The binder covers a patch of strands and neighbouring loops on the bacterial UPF0235 protein HZ993_11205, a surface that mixes nonpolar side chains with polar groups and exposed backbone. The binder is a helical miniprotein of 75 residues.

The target sequence is: MTPSRPRNATGDTFFAWDGDTLVVNILGKPAASKDAIGKPMGTQLKVSVTAAPKDGKATDHMVRFLAPLFGVAVADIEVVFGQESIHKQLRIKAPKKLPAVFSV

The starting binder is: QRASIEEFNRRYARQLAREFEELEGSPEELMDFVDSFGNPEEFLRFFRRSLSPEEFRRFERRYRRVKRLRRRMRL

Predicted starting complex, target first:
Amino acid sequence: MTPSRPRNATGDTFFAWDGDTLVVNILGKPAASKDAIGKPMGTQLKVSVTAAPKDGKATDHMVRFLAPLFGVAVADIEVVFGQESIHKQLRIKAPKKLPAVFSV
Amino acid sequence: QRASIEEFNRRYARQLAREFEELEGSPEELMDFVDSFGNPEEFLRFFRRSLSPEEFRRFERRYRRVKRLRRRMRL
């Protein structure tokens, strides 16, 4: 009688909730022409930033870009892994807003 | 709640591992894939806790083999 898998198990998805924390898998696109949230690709969300992919600076820039879009402070976003990788996971604590790509 | 996140992480890790396995027969693509992860200690820890022990051992063995081949080919 246990319910089957929760909503985040209906197929490939790029995010899940851990309590009030939003967990997001990111495919980073550094050195892009603009900062932007792109389209989901299976288990990852494309996110473009203008910063070059050097010494984790593109990731730091991405976090600063994303924070206001989720209505949180930079300190509320943790890079679980991928500080120096295009493949990364972020934890966003108690977001006050969600970008449109999360509204499905 | 915790089980839902574990499954989310497992699906993600399995997808990346599958993509790596499917690059078989393309050494340049294997090296590019390895390079895309940056710091191996970070993502190997994530894969270890997200994949079954058997899946992780298989992934880790291939990953380390590609890293050794990369060093030899650089000379």

Every structure and outcome here comes from computer modelling, so each is presumably a reasonable guess, but none is a measurement. Mutations are always in the binder, and each mutant is compared with the template, the best design so far.

If Tyr12Arg were made, would binding to the target suffer? No, binding is predicted to improve. From the first helix, tyrosine rests against the target's Asn25, Thr43, Gln44 and Phe81 and hydrogen bonds to Gln44. Arginine keeps all of this and adds hydrogen bonds to the target's Asn25 and the backbone of Lys88. Its long stem can pack while its guanidinium tip donates hydrogen bonds in several directions, which probably suits this polar site. The mutant becomes the template.

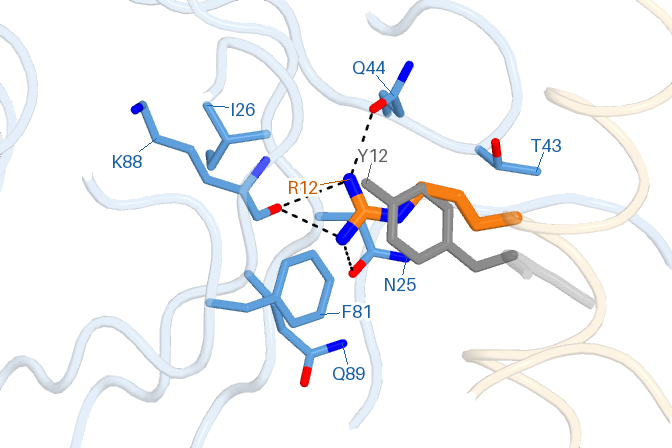
Tyr12Arg, with the old side chain in gray, the new one in orange and target residues including Asn25, Gln44, Phe81 and Lys88 in blue. Here and below, any dashes link polar atoms that lie close in one sampled model; the text follows the consensus of the predictions, so the two can differ.

Does Ile5Ser/Arg11Val impair binding? Yes, the prediction is a severe loss. In the template's first helix, Ile5 lies against the target's Asp18, and Arg11 hydrogen bonds to the backbone of the target's Gly11. The mutant cannot be placed reliably on the target, so its contacts are unknown. Serine offers less packing surface and valine has no side-chain donor, but either could be responsible. The template stays.

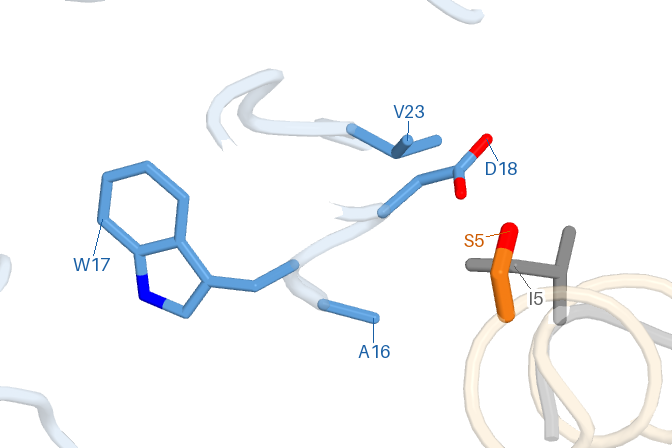
Ile5Ser beside the target's Ala16, Trp17, Asp18 and Val23.

How does Phe8Leu/Phe43Met change affinity for the target? The model says it probably raises it. Leu8 covers the same patch as phenylalanine did, the target's Thr13 through Ala16, Val23 and Asn25. In the third helix, Phe43 had no lasting contact, whereas the flexible Met43 reaches the target's Phe81. The binder also gains packing from Ile5 on the target's Ala16 and from Glu42 on Phe81, plus a salt bridge from Arg11 to the target's Asp12. The fit may be snugger, though the credit cannot be divided. Both mutations are carried forward.

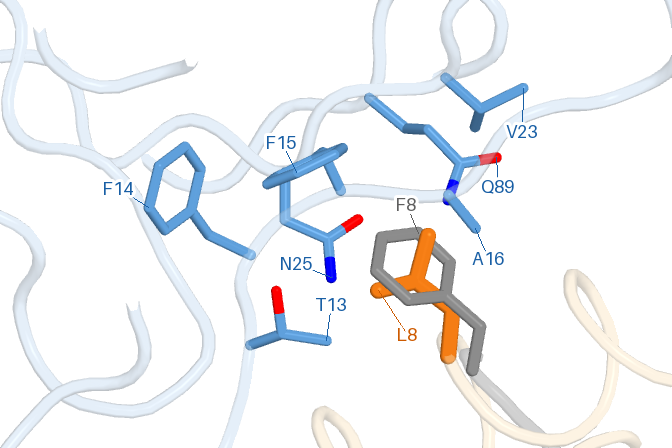
Phe8Leu among the target's Thr13, Phe14, Phe15, Ala16, Val23 and Asn25.

What would you predict for complex formation with Arg12Lys/Leu16Glu? It is predicted to be strongly disfavoured. Arg12 in the template hydrogen bonds to the target's Asn25 and Gln44 and the backbones of Ile26 and Lys88. Lysine retains only the bond to Gln44 and packs less widely. Glu16 still touches the target's His87, as leucine did, and adds a hydrogen bond to it, but the binder's Arg11 loses its salt bridge. Positive charge alone seems insufficient at position 12, although burying part of a glutamate could also be costly. Neither mutation is kept.

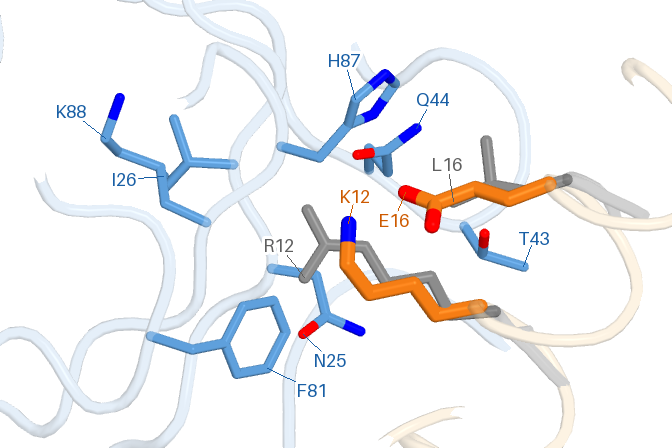
Arg12Lys/Leu16Glu with the target's Asn25, Ile26, Gln44, His87 and Lys88.

Would binding suffer if Leu8Phe/Arg12Ile/Leu16Tyr were introduced? Yes, modelled binding suffers badly. Ile12 merely touches the target's Asn25, with none of arginine's hydrogen bonds, and Phe8 misses the target's Val23 and Asn25, which leucine reached. Tyr16 stays against the target's His87 and takes up hydrogen bonds to Asn25 and Gln44, apparently without making up the difference. The binder also loses Arg11's salt bridge and the bond from Gln15 to the backbone of the target's Thr43. The template is unchanged.

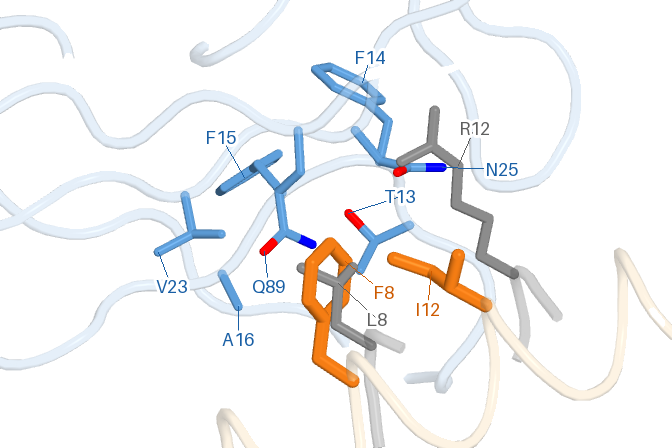
Leu8Phe and Arg12Ile near the target's Phe14, Phe15, Val23 and Asn25.

Is binding impaired by Leu30Glu/Ser36Thr? No, the computed binding improves. Both positions lie in the second helix, where neither Leu30 nor Glu30 holds a contact with the target. Thr36, like serine, makes backbone hydrogen bonds with the target's Ser85 and Ile86, packs against Ile86 and hydrogen bonds to His87. Threonine preserves the hydroxyl and adds a methyl group, but the unchanged contacts do not explain the gain. This mutant is the new template.

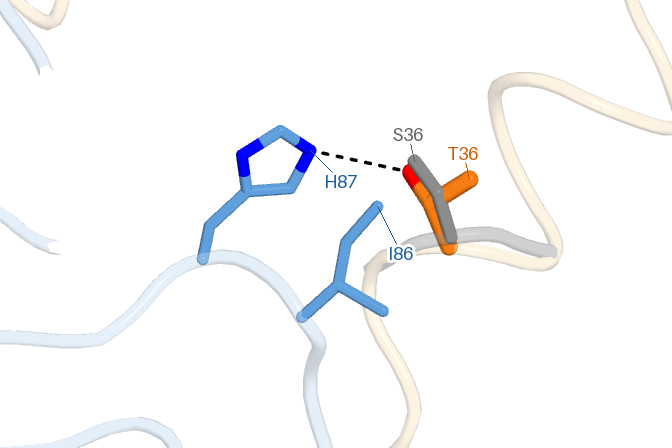
Ser36Thr next to the target's Ile86 and His87.

What does Phe33Tyr do to affinity? Predicted affinity stays about the same. Neither ring engages the target from this spot in the second helix, so the added hydroxyl has no steady partner there. The template keeps Phe33.

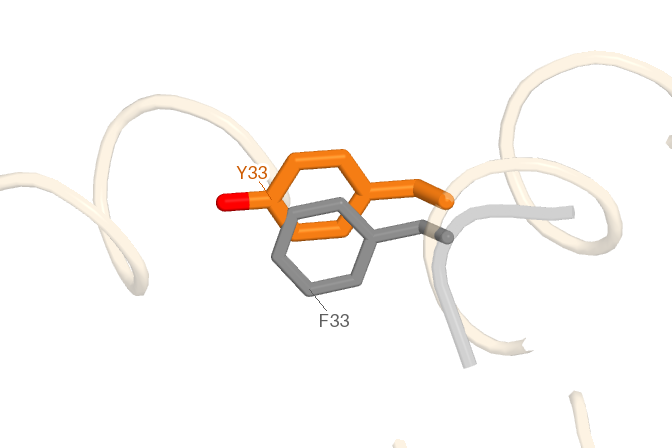
Phe33Tyr, with no target residue near enough to draw.

What outcome do you expect for complex formation with Asn9Ser/Arg12Lys? The model strongly disfavours it. Ser9 maintains asparagine's hydrogen bond to the target's Gln89. This time Lys12 preserves most of arginine's contacts, including the backbone bonds, but loses the hydrogen bond to the target's Asn25 and the packing on Thr43. The binder's Leu8, Glu42 and Met43 even pick up contacts, so the size of the drop is not fully explained. Both lysine mutants lack arginine's bond to Asn25, which hints that its broad tip matters. The mutant is set aside.

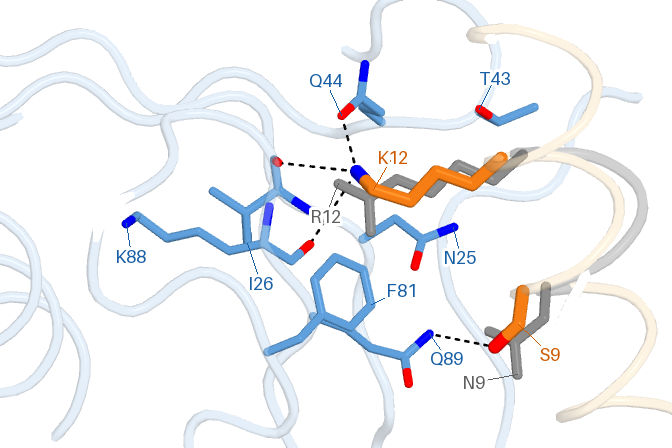
Asn9Ser/Arg12Lys with the target's Asn25, Thr43, Gln44, Lys88 and Gln89.

If Glu42Lys were made, would binding suffer? Yes, it is expected to suffer greatly. Glu42, in the third helix, lies against the target's Phe81 and hydrogen bonds to the backbone of Gly82. Lysine makes no lasting contact, and the binder's Arg12 also slips off the target's His87. A carboxylate can accept a hydrogen bond from a backbone NH, which lysine's amine cannot, and this may be why the charge reversal is so damaging. Glu42 stays.

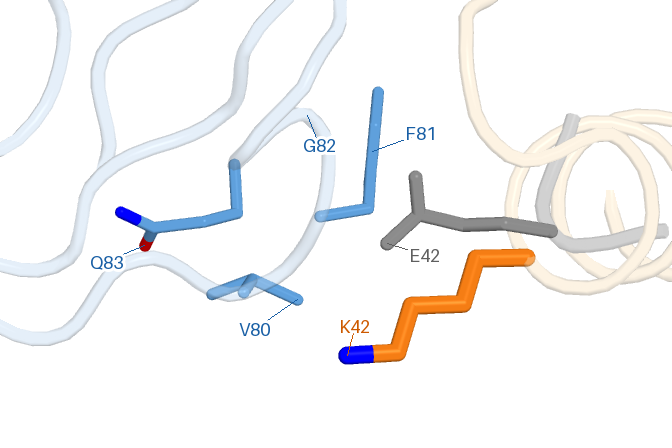
Glu42Lys alongside the target's Val80, Phe81, Gly82 and Gln83.

Does Arg12Leu/Met31Val impair binding? Yes, predicted binding is weaker. Leu12 still packs against the target's Asn25, Gln44 and Phe81, but its hydrocarbon side chain cannot replace arginine's hydrogen bonds. Position 31, in the second helix, has no steady hold on the target as methionine or valine, making position 12 the likelier cause. The template stands.

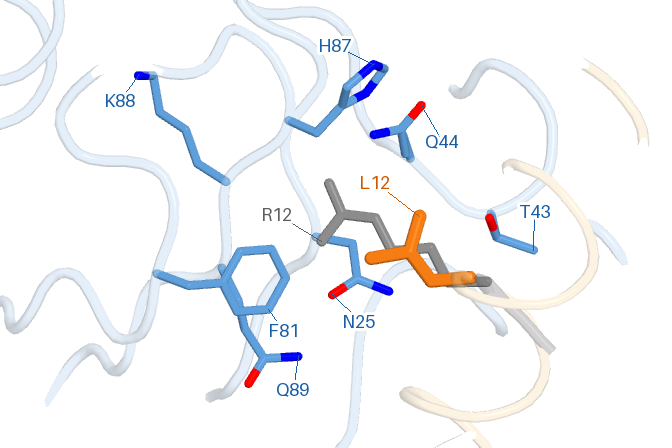
Arg12Leu among the target's Asn25, Thr43, Gln44, Phe81 and His87.

How does Phe46Tyr change affinity? It probably lowers it, according to the model. Either ring packs from the third helix onto the target's Phe81, but with tyrosine the binder's Arg12 loses its bond to the backbone of the target's Ile26 and its contact with His87. The extra hydroxyl may disturb the neighbouring packing enough to shift the arginine. Phe46 is retained.

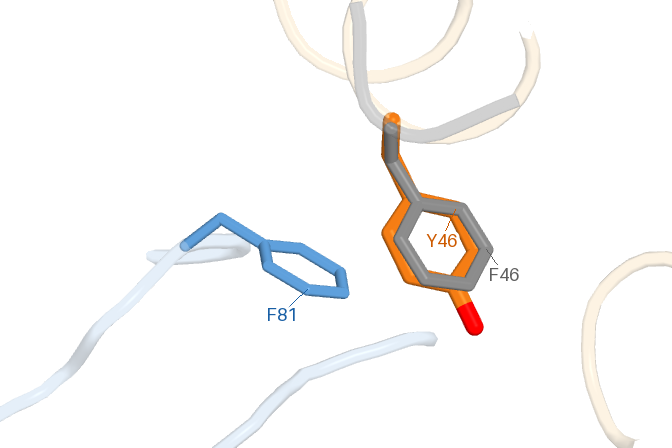
Phe46Tyr against the target's Phe81.

What would you predict for complex formation with Ala3Ile/Ser26Asn/Arg70Ala? It is predicted to be favoured. In the binder's opening loop, Ala3 had no regular contact, while the larger Ile3 packs against the target's Thr13. Position 26, in a loop, and position 70, in the fourth helix, stay off the target before and after. The added nonpolar contact is a plausible reason for the gain, although Ile3 is not tested alone. All three mutations enter the template.

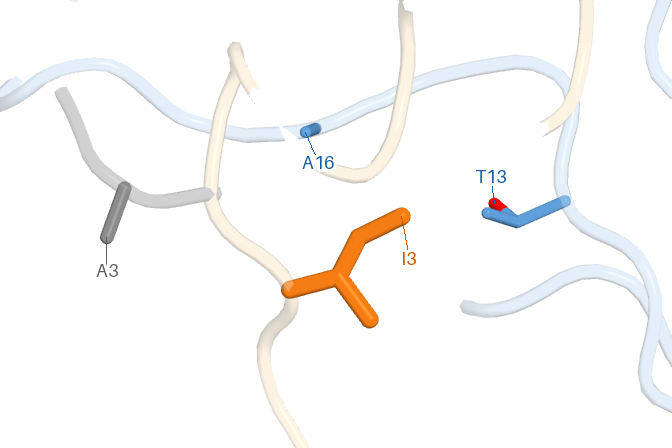
Ala3Ile near the target's Thr13 and Ala16, with the old binder laid onto the new pose.

Would binding suffer with Leu8Pro/Thr36Val/Phe37Gly? Yes, it is predicted to fall sharply. The binder adopts a different pose, in which position 8 leaves the target's Thr13 to Ala16 patch, position 36 leaves Ser85, Ile86 and His87, and position 37 no longer covers His87. Proline tends to break helices, valine lacks threonine's hydroxyl and glycine removes the ring entirely, so any of them could contribute. None is kept.

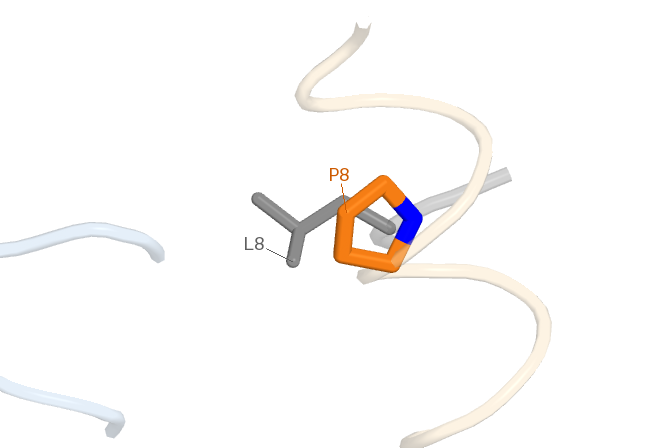
Leu8Pro, with the old binder laid onto the new pose and no target residue close enough to draw.

Does Gln1Gly/Arg2Lys/Asn9Met impair binding? Yes, binding is weaker in the model. The binder's first two residues have no stable target contact in either form. Asn9 hydrogen bonds to the target's Gln89, whereas methionine only grazes it, and the binder's Arg12 loses its packing on the target's Phe81. The loss of a polar partner for Gln89 is the most visible candidate for the decline. The template stays.

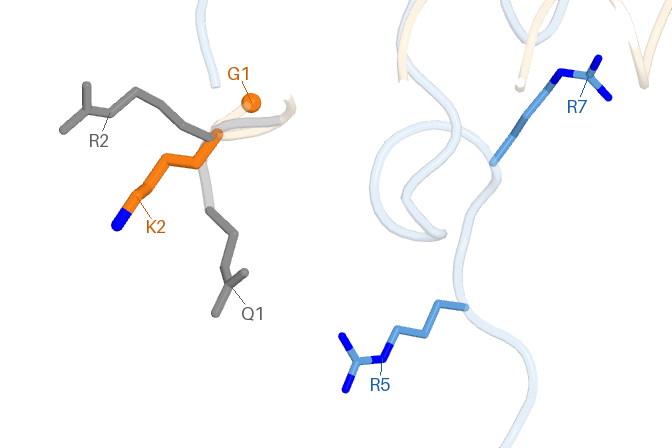
Gln1Gly and Arg2Lys with the target's Arg5 and Arg7.

How does Asp32Ala affect affinity? The prediction leaves it essentially unchanged. Neither residue makes a steady contact from this part of the second helix, so the negative charge seems to matter little to the target. The template keeps Asp32.

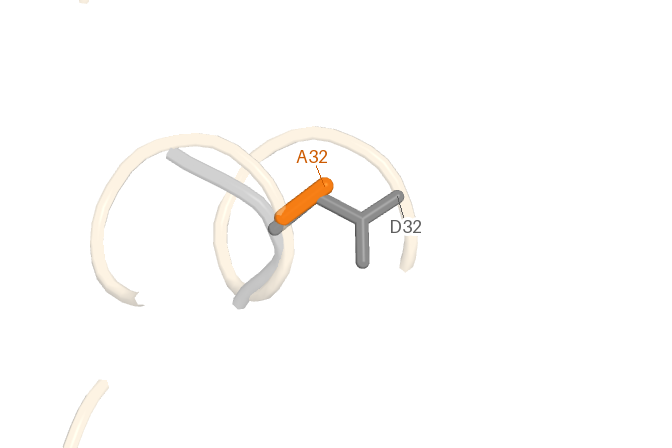
Asp32Ala, with no target residue within drawing range.

What do you expect for complex formation with Phe20Leu/Ser52Thr? It is predicted to be about as favourable as before. Position 20, in the first helix, and position 52, in a loop, remain clear of the target. The binder's Phe37 gains a backbone hydrogen bond with the target's Ser85, to no evident benefit. These mutations are not carried forward.

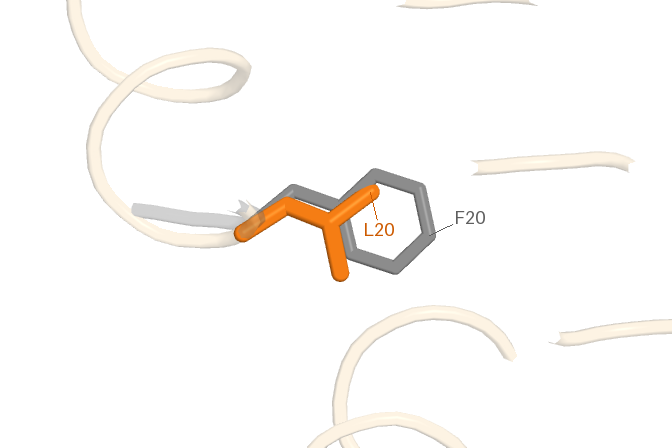
Phe20Leu, with no target residue nearby to show.

If Arg12Leu/Val66Ala were made, would binding suffer? Yes, the model has it weakening. Leu12 again touches the target's Asn25, Gln44 and Phe81 without arginine's hydrogen bonds, while position 66, in the fourth helix, is off the interface either way. A similar decline with a different companion mutation strengthens the inference that leucine is the cause. The template is retained.

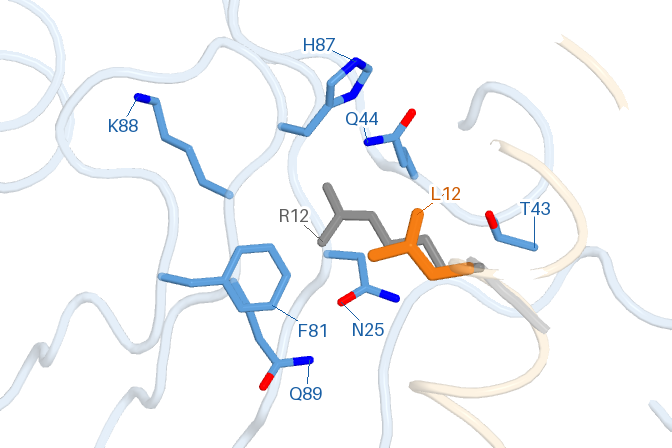
Arg12Leu with the target's Asn25, Gln44, Phe81 and Lys88.

Does Leu8Phe/Arg12Tyr impair binding? Yes, predicted binding is far weaker with these starting residues restored. Phe8 covers the same target patch as leucine. Tyr12 hydrogen bonds to the target's Gln44 but gives up the bonds to Asn25 and the backbones of Ile26 and Lys88. The binder's Ile3 also comes off the target's Thr13, and its Gln15 stops hydrogen bonding to the target's Thr43. Perhaps the two rings seat the first helix less well. The template stays.

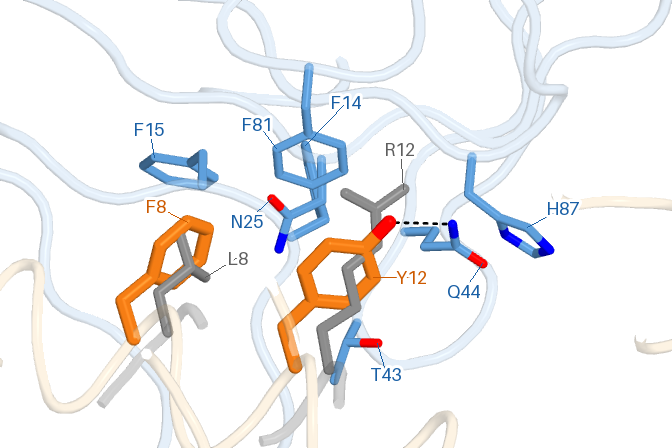
Leu8Phe/Arg12Tyr beside the target's Phe14, Phe15, Asn25, Gln44 and Phe81.

The best design overall carries Ala3Ile/Phe8Leu/Tyr12Arg/Ser26Asn/Leu30Glu/Ser36Thr/Phe43Met/Arg70Ala. It is predicted to bind far better than the starting binder, and its interface is modelled with confidence.

Its sequence is: QRISIEELNRRRARQLAREFEELEGNPEEEMDFVDTFGNPEEMLRFFRRSLSPEEFRRFERRYRRVKRLARRMRL

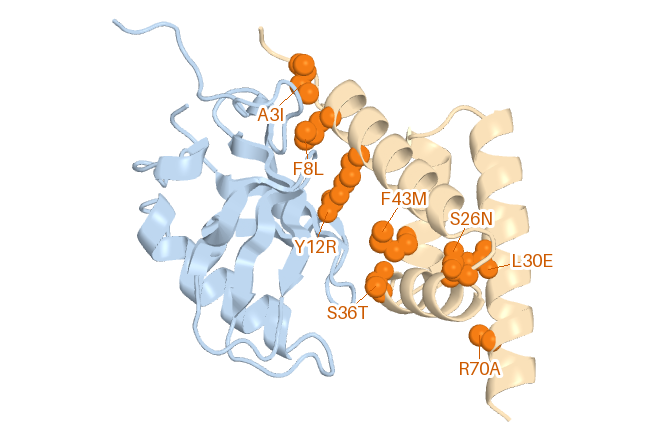
The final complex, with the target in pale blue, the binder in pale orange and side chains that differ from the start as orange spheres.

The predictions favour a binder with arginine at position 12, hydrogen bonding to the target's Asn25 and Gln44 and the backbones of Ile26 and Lys88. Along the same end of the binder, they favour nonpolar Ile3, Ile5 and Leu8 over the target's Thr13 to Ala16 stretch and Val23, with polar Asn9 and Gln15 facing the target's Gln89 and Thr43. The target's Ser85 to His87 segment is met by the backbone and hydroxyl of the binder's Thr36, while the binder's Leu16 and Phe37 cover His87. Around the target's Phe81, the preferred binder offers nonpolar Met43 and Phe46, with Glu42 bonding to the backbone of the target's Gly82.

The clearest things to avoid, each tested alone, are lysine at binder position 42 and tyrosine at 46. Every mutant that replaces Arg12 also fares worse, whether with lysine, leucine, isoleucine or tyrosine. Serine at 5, valine at 11, proline at 8, methionine at 9, valine at 36 and glycine at 37 are suspect, though seen only in combination. Changes confined to positions off the interface make little predicted difference, so the models chiefly reward keeping the polar network around Arg12 and the close nonpolar packing on either side of it.